# Mutating a minibinder against RNA exonuclease 4

The starting design is a 65-residue minibinder with three helices. It sits against a patch of loops and short helical segments on RNA exonuclease 4 from Neoptera, possibly a single domain of that protein. All structures and binding effects here are computed, and only experiments could confirm them.

Target: MSSDESQCVNDRLSKVTKEQEDINVVAIDCEMVGTRRGSILARVSIVNSKGETICDKFVKPTGKVIDYRTPVSGIRPRDIENGEAFAKVRQEVVKILKNKILVGHGLKHDLEVLQISHPEHMIRDTSLHWKVKESSKLRTPSLKFLAKRLLGVTIQEGEHSSVEDAKAALQVYLKERKNWESS

Starting design: MTEKELEEYLKEIEKELKKLIPLGQTEQSKNTQLERYEQMLRKGKMTFEEVIKDIREQVESIKSQ

Modelled complex:
Amino acid sequence: MSSDESQCVNDRLSKVTKEQEDINVVAIDCEMVGTRRGSILARVSIVNSKGETICDKFVKPTGKVIDYRTPVSGIRPRDIENGEAFAKVRQEVVKILKNKILVGHGLKHDLEVLQISHPEHMIRDTSLHWKVKESSKLRTPSLKFLAKRLLGVTIQEGEHSSVEDAKAALQVYLKERKNWESS
Amino acid sequence: MTEKELEEYLKEIEKELKKLIPLGQTEQSKNTQLERYEQMLRKGKMTFEEVIKDIREQVESIKSQ
């Protein structure tokens, strides 16, 4: 039942992207674990404009992990103890992102843990495009909220999945692309 | 699962999570994990036994580093 629901969500996300292909657009999402010095990269996923996964890597920790954040991150010790070396993953990500419009939600944190930069004019951060009222304050919306409001899909019902989250950010951008790019 | 059963599960889960505090985890992170595990138990996404296994694996892995 839960695997059928996950497949259904992925199918709906794929259908939305089919009419909005652009080879220069990719979406990224990272899962992170905690060290005494802050968050480090544990998983990175990148999807293309068709919603196809073009990178999905677990990353060997670059420091002592004190908080796997498992019920949120989906990261367990074994996933990253056998993960790919950070330097190799970073190099691969840099190659994929070159000259691309980079879509994501909360991208500042993703770029920080990847230790890369990306040209601001090529960034499309869904966490920064809208504001929502919550208790009389304007706040940045969650990806879960945007996916439900704009796409009619529910994500993150269990642990977060960086593949699912990257696809959701991509579809939110593509659905709003006309309005986004005309402002 | 009844609310009483869930309350008993959450007490045991928090007891296991507290073992992470001397290992460097913050009280804020403990509370976040507890809240998230509660949501997953209520939705049937994890069983109590799976949650305890996850926490014990974290403890053992951190100790072995």
């Amino acid at each position: 039942m839960s695997s059928d629901e996950s497949q259904c969500v992925n199918d709906r996300l794929s259908k939305v992207t089919k009419e909005q292909e652009d080879i220069n657009v990719v979406a990224i999402d990272c899962e992170m674990v905690g060290t005494r010095r802050g968050s480090i990269l544990a998983r990175v996923s990148i999807v293309n404009s068709k919603g196809e996964t073009i990178c999905d890597k677990f990353v060997k920790p670059t420091g002592k992990v004190i908080d796997y954040r498992t019920p949120v991150s989906g990261i367990r010790p074994r996933d990253i103890e056998n993960g790919e070396a950070f330097a190799k993953v970073r190099q691969e990500v840099v190659k994929i992102l070159k000259n691309k419009i980079l879509v994501g939600h909360g991208l500042k944190h993703d770029l920080e843990v990847l230790q890369i930069s990306h040209p601001e004019h090529m960034i499309r951060d869904t966490s920064l495009h809208w504001k929502v009222k919550e208790s009389s304050k304007l706040r940045t919306p969650s990806l879960k909220f945007l996916a439900k409001r704009l796409l009619g899909v529910t994500i993150q019902e269990g642990e977060h999945s960086s593949v699912e989250d990257a696809k959701a950010a991509l579809q939110v951008y593509l659905k709003e692309r006309k309005n986004w790019e005309s402002s | 699962m009844t609310e009483k059963e869930l309350e008993e599960y959450l007490k045991e889960i928090e007891k296991e999570l507290k073992k992470l505090i001397p290992l460097g985890q913050t009280e804020q992170s403990k509370n976040t994990q507890l809240e998230r595990y509660e949501q997953m138990l209520r939705k049937g996404k994890m069983t109590f036994e799976e949650v305890i296994k996850d926490i014990r694996e974290q403890v053992e892995s951190i100790k072995s580093q």

The binder's second helix lies across target Pro71, reaching Asp67 at one end and the Gln156–Glu159 loop at the other. Its third helix runs along target Ile66, Tyr68, Arg76 and Pro77. Each candidate adds mutations to the best design so far and is compared with it.

## 1. Y37M and K45P

Q: What do Y37M and K45P do to the starting design?

A: The candidate ranks about the same, and neither mutation is kept. In helix 2, methionine takes over the tyrosine's contact with target Pro71, suggesting that an aromatic ring is not essential there. In the following loop, proline gives up the lysine's salt bridge to target Glu5 and its contact with Glu157. Binder Met40 also loses target Glu159, while binder Gln65 gains a hydrogen bond to target Tyr68, so losses and gains may offset each other.

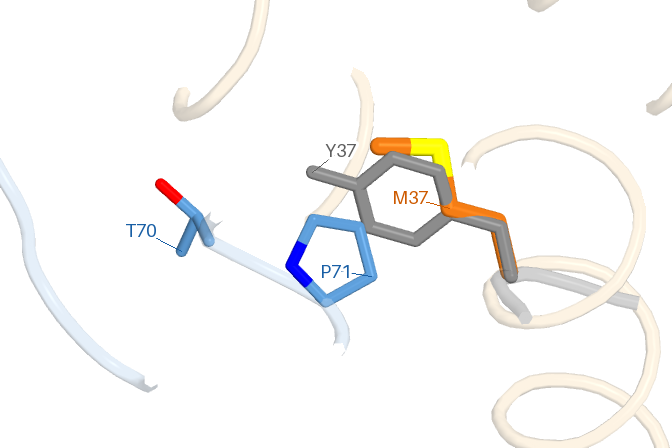
Y37M beside target Thr70 and Pro71, with the old side chain gray, the new one orange and target residues blue. Each close-up shows one of several predicted models, with close polar atoms joined by dashes; only those that persist from model to model count as bonds in the text.

## 2. R36W and S61W

Q: How does the design fare with R36W and S61W?

A: It scores far below the starting design. Binder Arg36, in helix 2, rests against target Pro71 and Val72 and hydrogen-bonds to the backbone of Pro71, Gln156 and Gly158. Binder Ser61, in helix 3, touches target Pro77 and hydrogen-bonds to Tyr68. The candidate cannot be placed reliably on the target, but two bulky rings could plausibly crowd these sites.

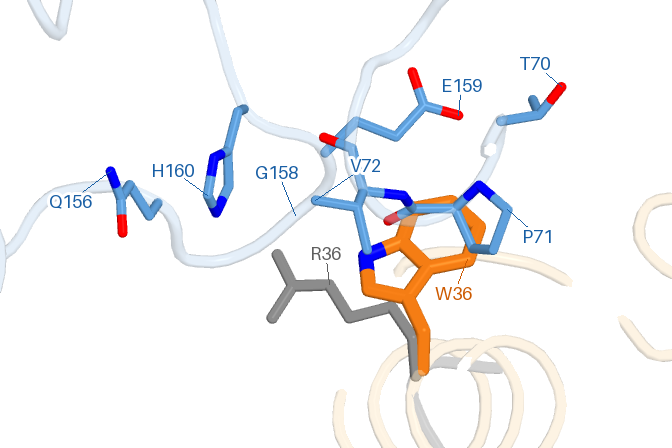
R36W overlaid on the earlier pose, near target Pro71, Val72, Gln156 and Gly158.

## 3. Q25M and S64K

Q: What follows from Q25M together with S64K?

A: Predicted affinity is much higher, and this becomes the best design so far. In the loop before helix 2, methionine stays against target Asp67 but drops the glutamine's hydrogen bond to it. Position 64, in helix 3, has no lasting target contact as serine or lysine. The contacts do not explain so large a gain, and neither mutation can be credited alone.

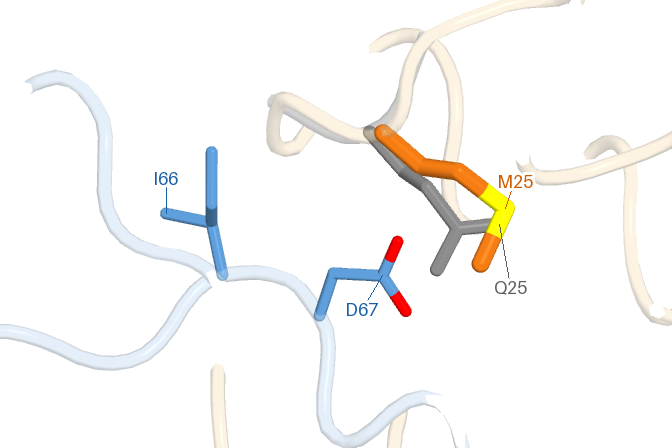
Q25M next to target Ile66 and Asp67.

## 4. R36L, E57R and S61D

Q: Where do R36L, E57R and S61D leave the design?

A: The candidate ranks far worse, and its placement is uncertain. Leucine cannot make binder Arg36's hydrogen bonds to the target backbone. In helix 3, E57R turns a salt-bridge partner of target Arg78 into a like charge, and S61D brings a carboxylate beside target Tyr68 and Pro77. Any of these could contribute.

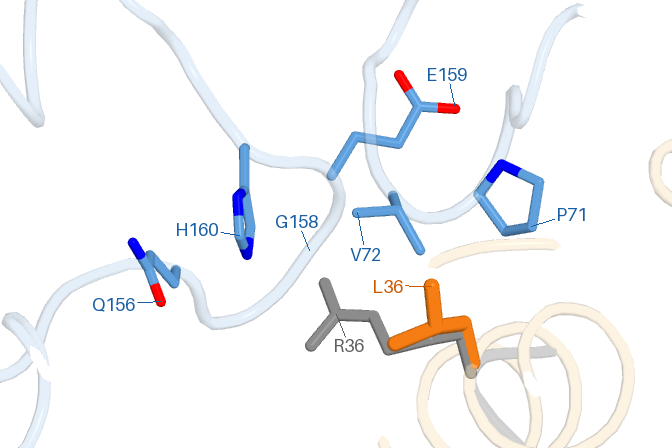
R36L overlaid on the earlier pose, near target Pro71, Val72 and Gly158.

## 5. D54N and I62V

Q: What is the effect of D54N and I62V?

A: The predicted effect is strongly negative, with no dependable binding arrangement. Both sit in helix 3. Asparagine removes the charge that binder Asp54 pairs with target Arg76, though it would also ease repulsion from Glu159. Valine offers one carbon less than binder Ile62 to cover target Ile66 and Tyr68. Even conservative substitutions may be costly here.

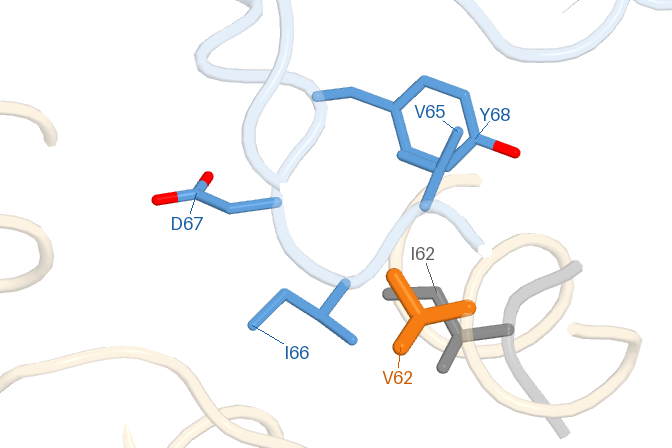
I62V overlaid on the earlier pose, near target Ile66 and Tyr68.

## 6. S29G and K43N

Q: How do S29G and K43N compare with the best design so far?

A: Together they score far below it, leaving the complex poorly defined. Glycine removes binder Ser29's hydrogen bond to target Asp67 and may loosen helix 2. At that helix's other end, asparagine cannot keep binder Lys43's salt bridge to target Glu157. Relief from the nearby positive charge of target Lys144 apparently does not compensate.

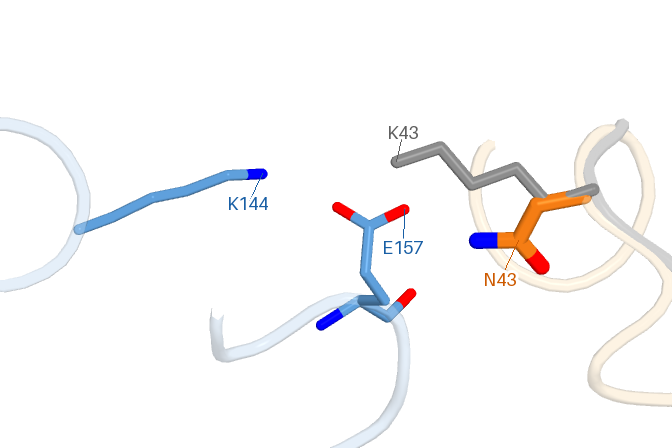
K43N overlaid on the earlier pose, near target Lys144 and Glu157.

## 7. M40K and S61D

Q: What happens with M40K and S61D?

A: The pair is predicted to be very damaging, and no trustworthy pose emerges. Binder Met40, in helix 2, lies against target Pro71, Gly158 and Glu159. Lysine might seem to suit the glutamate, but could bury a charge against the proline. S61D also appeared in candidate 4, so the aspartate beside target Tyr68 and Pro77 is equally suspect.

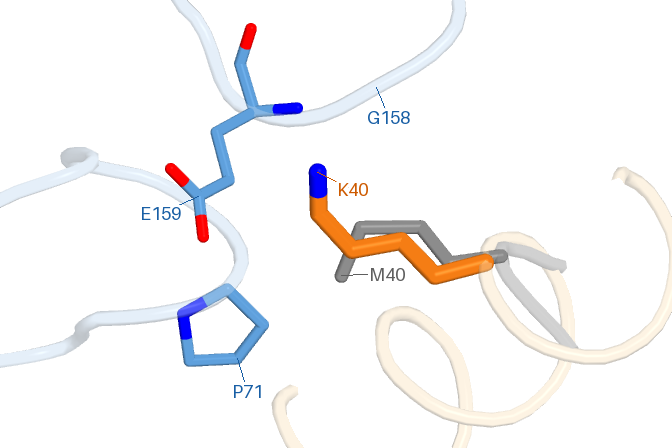
M40K overlaid on the earlier pose, near target Pro71, Gly158 and Glu159.

## 8. S61R and I62V

Q: How does the design respond to S61R with I62V?

A: It ranks far worse, with its position on the target unresolved. Arginine may be too large for the serine's place beside target Tyr68 and Pro77, while valine would thin the contact with Ile66 and Tyr68. I62V is shared with candidate 5, but both times another mutation could be responsible.

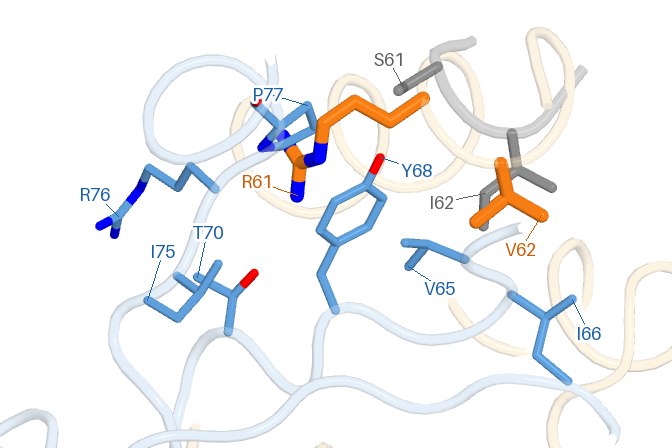
S61R and I62V overlaid on the earlier pose, near target Ile66, Tyr68 and Pro77.

## 9. E7K and R36K

Q: What comes of E7K and R36K?

A: The predicted effect is positive, and both are carried forward. Binder Lys36 keeps the arginine's contacts with target Pro71 and Val72 and its hydrogen bond to the Gly158 backbone, while exchanging the backbone bond to Pro71 for one to Gln156. A slender chain with a positive tip seems suited to reaching these carbonyls. Position 7, in helix 1, makes no regular target contact either way, though its charge reversal could contribute indirectly.

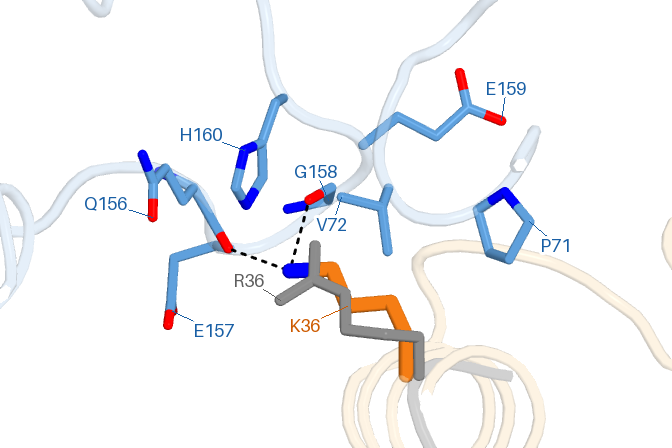
R36K among target Pro71, Val72, Gln156 and Gly158.

## 10. F48L, E50N and S61A

Q: What is the result of F48L, E50N and S61A?

A: This candidate scores above the best design so far and replaces it. All three positions are in helix 3, but only 61 steadily touches the target. Alanine gives up the serine's hydrogen bond to target Tyr68 and nestles against both that ring and Pro77. A small, nonpolar, helix-favoring residue plausibly fits here, although the other two mutations may share in the gain.

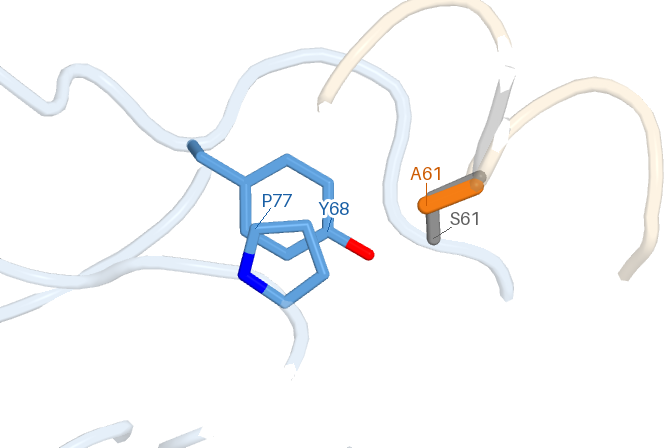
S61A beside target Tyr68 and Pro77.

## 11. Q33L and K36Y

Q: What do Q33L and K36Y do in helix 2?

A: Predicted affinity is far lower. Binder Leu33 still touches target Pro71 but loses the glutamine's hydrogen bond to Asp67 and contact with Arg69. Binder Tyr36 also keeps Pro71 and hydrogen-bonds to target Glu159, but gives up Val72 and the backbone bonds to Gln156 and Gly158. Binder Tyr37 and Met40 come away from target Pro71, and Met40 from Gly158 too. The new contacts, including binder Gln58 against target Pro77, seem a poor exchange.

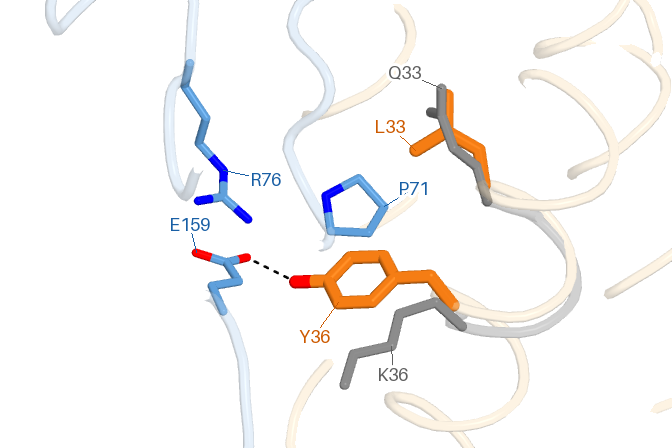
Q33L and K36Y near target Pro71, Arg76 and Glu159, with the old binder overlaid on the new pose.

## 12. Y37R and Q65D

Q: How does the design fare with Y37R and Q65D?

A: It ranks far worse, and the binder shifts. Arginine at 37 fails to keep the contact with target Pro71 that tyrosine and methionine both make. At the binder's C-terminus, aspartate loses the glutamine's contacts with target Lys64 and Val65, including a hydrogen bond to the Val65 backbone. Binder Gln33 also leaves target Arg69, and binder Lys36 leaves Val72, suggesting a wider loosening.

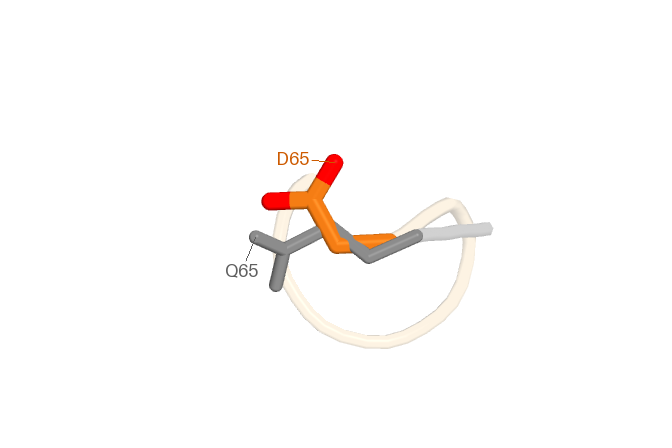
Q65D, with the old binder overlaid on the new pose and no target residue near enough to draw.

## 13. E57R and I62K

Q: What follows from E57R and I62K in helix 3?

A: The candidate scores far below the best design so far and adopts a different pose. Position 57 loses its salt bridge to target Arg78, and the new arginine instead meets Ile66 and hydrogen-bonds to its backbone. Binder Lys62 makes no lasting contact, whereas isoleucine covered target Ile66 and Tyr68. Charge repulsion and lost hydrophobic contact are both plausible causes.

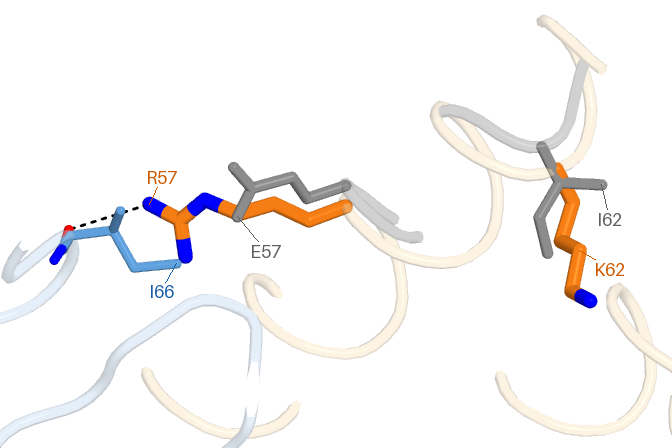
E57R and I62K with target Ile66, the old binder overlaid on the new pose.

## 14. Q33K and Y37F

Q: What is the effect of Q33K with Y37F?

A: They are predicted to be highly damaging, and the pose moves. Lysine could in principle pair with target Asp67, yet it keeps none of binder Gln33's contacts with Asp67, Arg69 or Pro71. Binder Phe37 loses target Pro71 as well. Binder Met25 leaves target Asp67, and binder Lys36 loses its bonds to the Gln156 and Gly158 backbone. Since methionine at 37 was tolerated without a hydroxyl, Q33K is the likelier cause, though this is an inference.

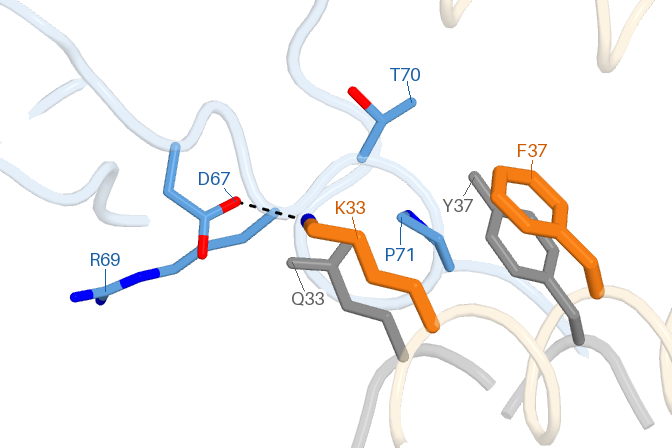
Q33K and Y37F near target Asp67, Arg69, Thr70 and Pro71.

## 15. A61D and I62T

Q: Where do A61D and I62T leave the design?

A: Predicted affinity is much lower, and the candidate has no reliable placement. Both mutations put polar groups where helix 3 covers target Ile66, Tyr68 and Pro77. Shielding them from water against that largely nonpolar surface is probably costly.

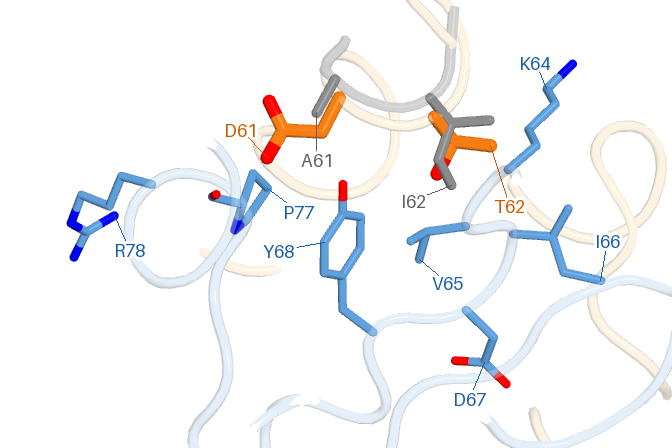
A61D and I62T overlaid on the earlier pose, near target Ile66, Tyr68 and Pro77.

## 16. S29Y and M40A

Q: What happens with S29Y and M40A in helix 2?

A: The candidate ranks far worse, and how it would sit is unclear. Tyrosine is probably too long to reproduce binder Ser29's hydrogen bond to target Asp67. Alanine is likely too short to span target Pro71, Gly158 and Glu159 as methionine does.

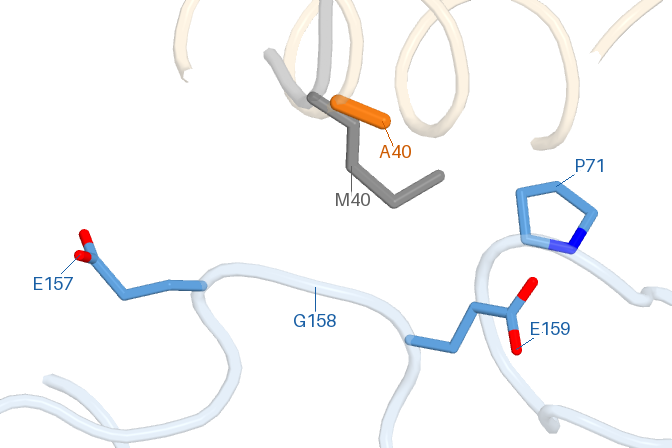
M40A overlaid on the earlier pose, near target Pro71, Gly158 and Glu159.

## 17. M25F and D54F

Q: What comes of M25F and D54F?

A: The predicted effect is strongly negative, with no convincing pose. In the loop at 25, a rigid ring may fit against target Asp67 less easily than flexible methionine or glutamine. In helix 3, phenylalanine at 54 removes the salt bridge to target Arg76, as asparagine did in candidate 5.

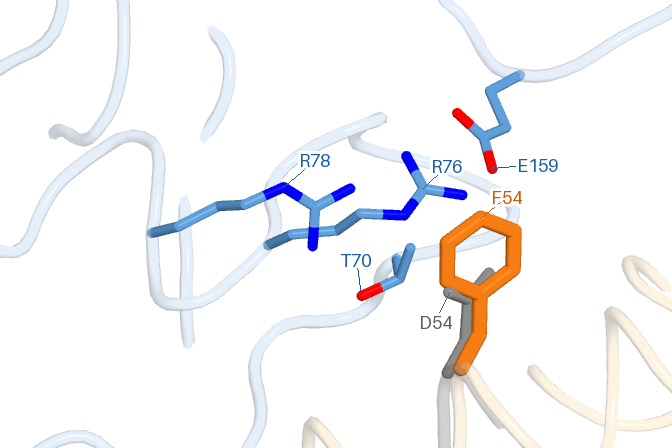
D54F overlaid on the earlier pose, near target Thr70, Arg76, Arg78 and Glu159.

## The best design and what the target wants

Candidate 10 is the best overall. It carries E7K, Q25M, R36K, F48L, E50N, S61A and S64K, ranks far better than the start, and has a confidently predicted interface.

Final design: MTEKELKEYLKEIEKELKKLIPLGMTEQSKNTQLEKYEQMLRKGKMTLENVIKDIREQVEAIKKQ

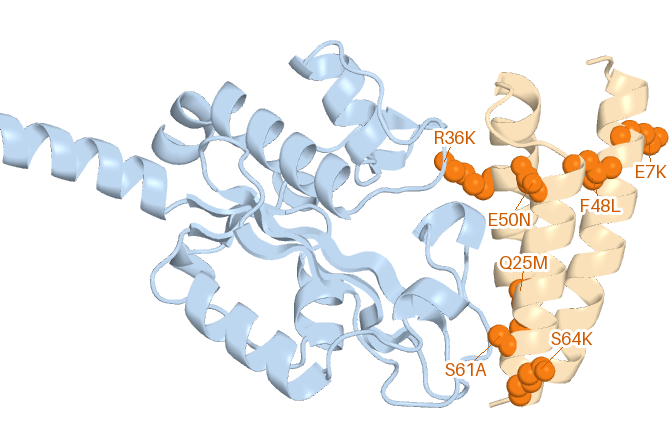
The whole final complex, with the target pale blue, the binder pale orange and side chains that differ from the start as orange spheres.

Because mutations always came in groups, each position's preference is inferred. Around target Pro71, the predictions favor tyrosine or methionine at binder position 37 and methionine at 40. Position 36 suits lysine or arginine, which can cross Pro71 and Val72 to hydrogen-bond with the backbone around Gly158. Target Asp67 is best met by the neutral donors Ser29 and Gln33, with Met25 alongside.

Against target Ile66, Tyr68 and Pro77, the predictions favor a small residue at binder position 61, such as alanine, and isoleucine at 62, with Gln65 reaching the target's Val65 backbone. They also favor keeping three salt bridges: binder Lys43 to target Glu157, binder Asp54 to target Arg76, and binder Glu57 to target Arg78.

The changes to avoid, by these predictions, are aromatic or purely hydrophobic residues at 36, bulk or charge at 61, shorter or polar residues at 62, positive charge at 33, 37 or 40, and loss of the hydrogen bonds from 29 and 33 or of those three charge pairs.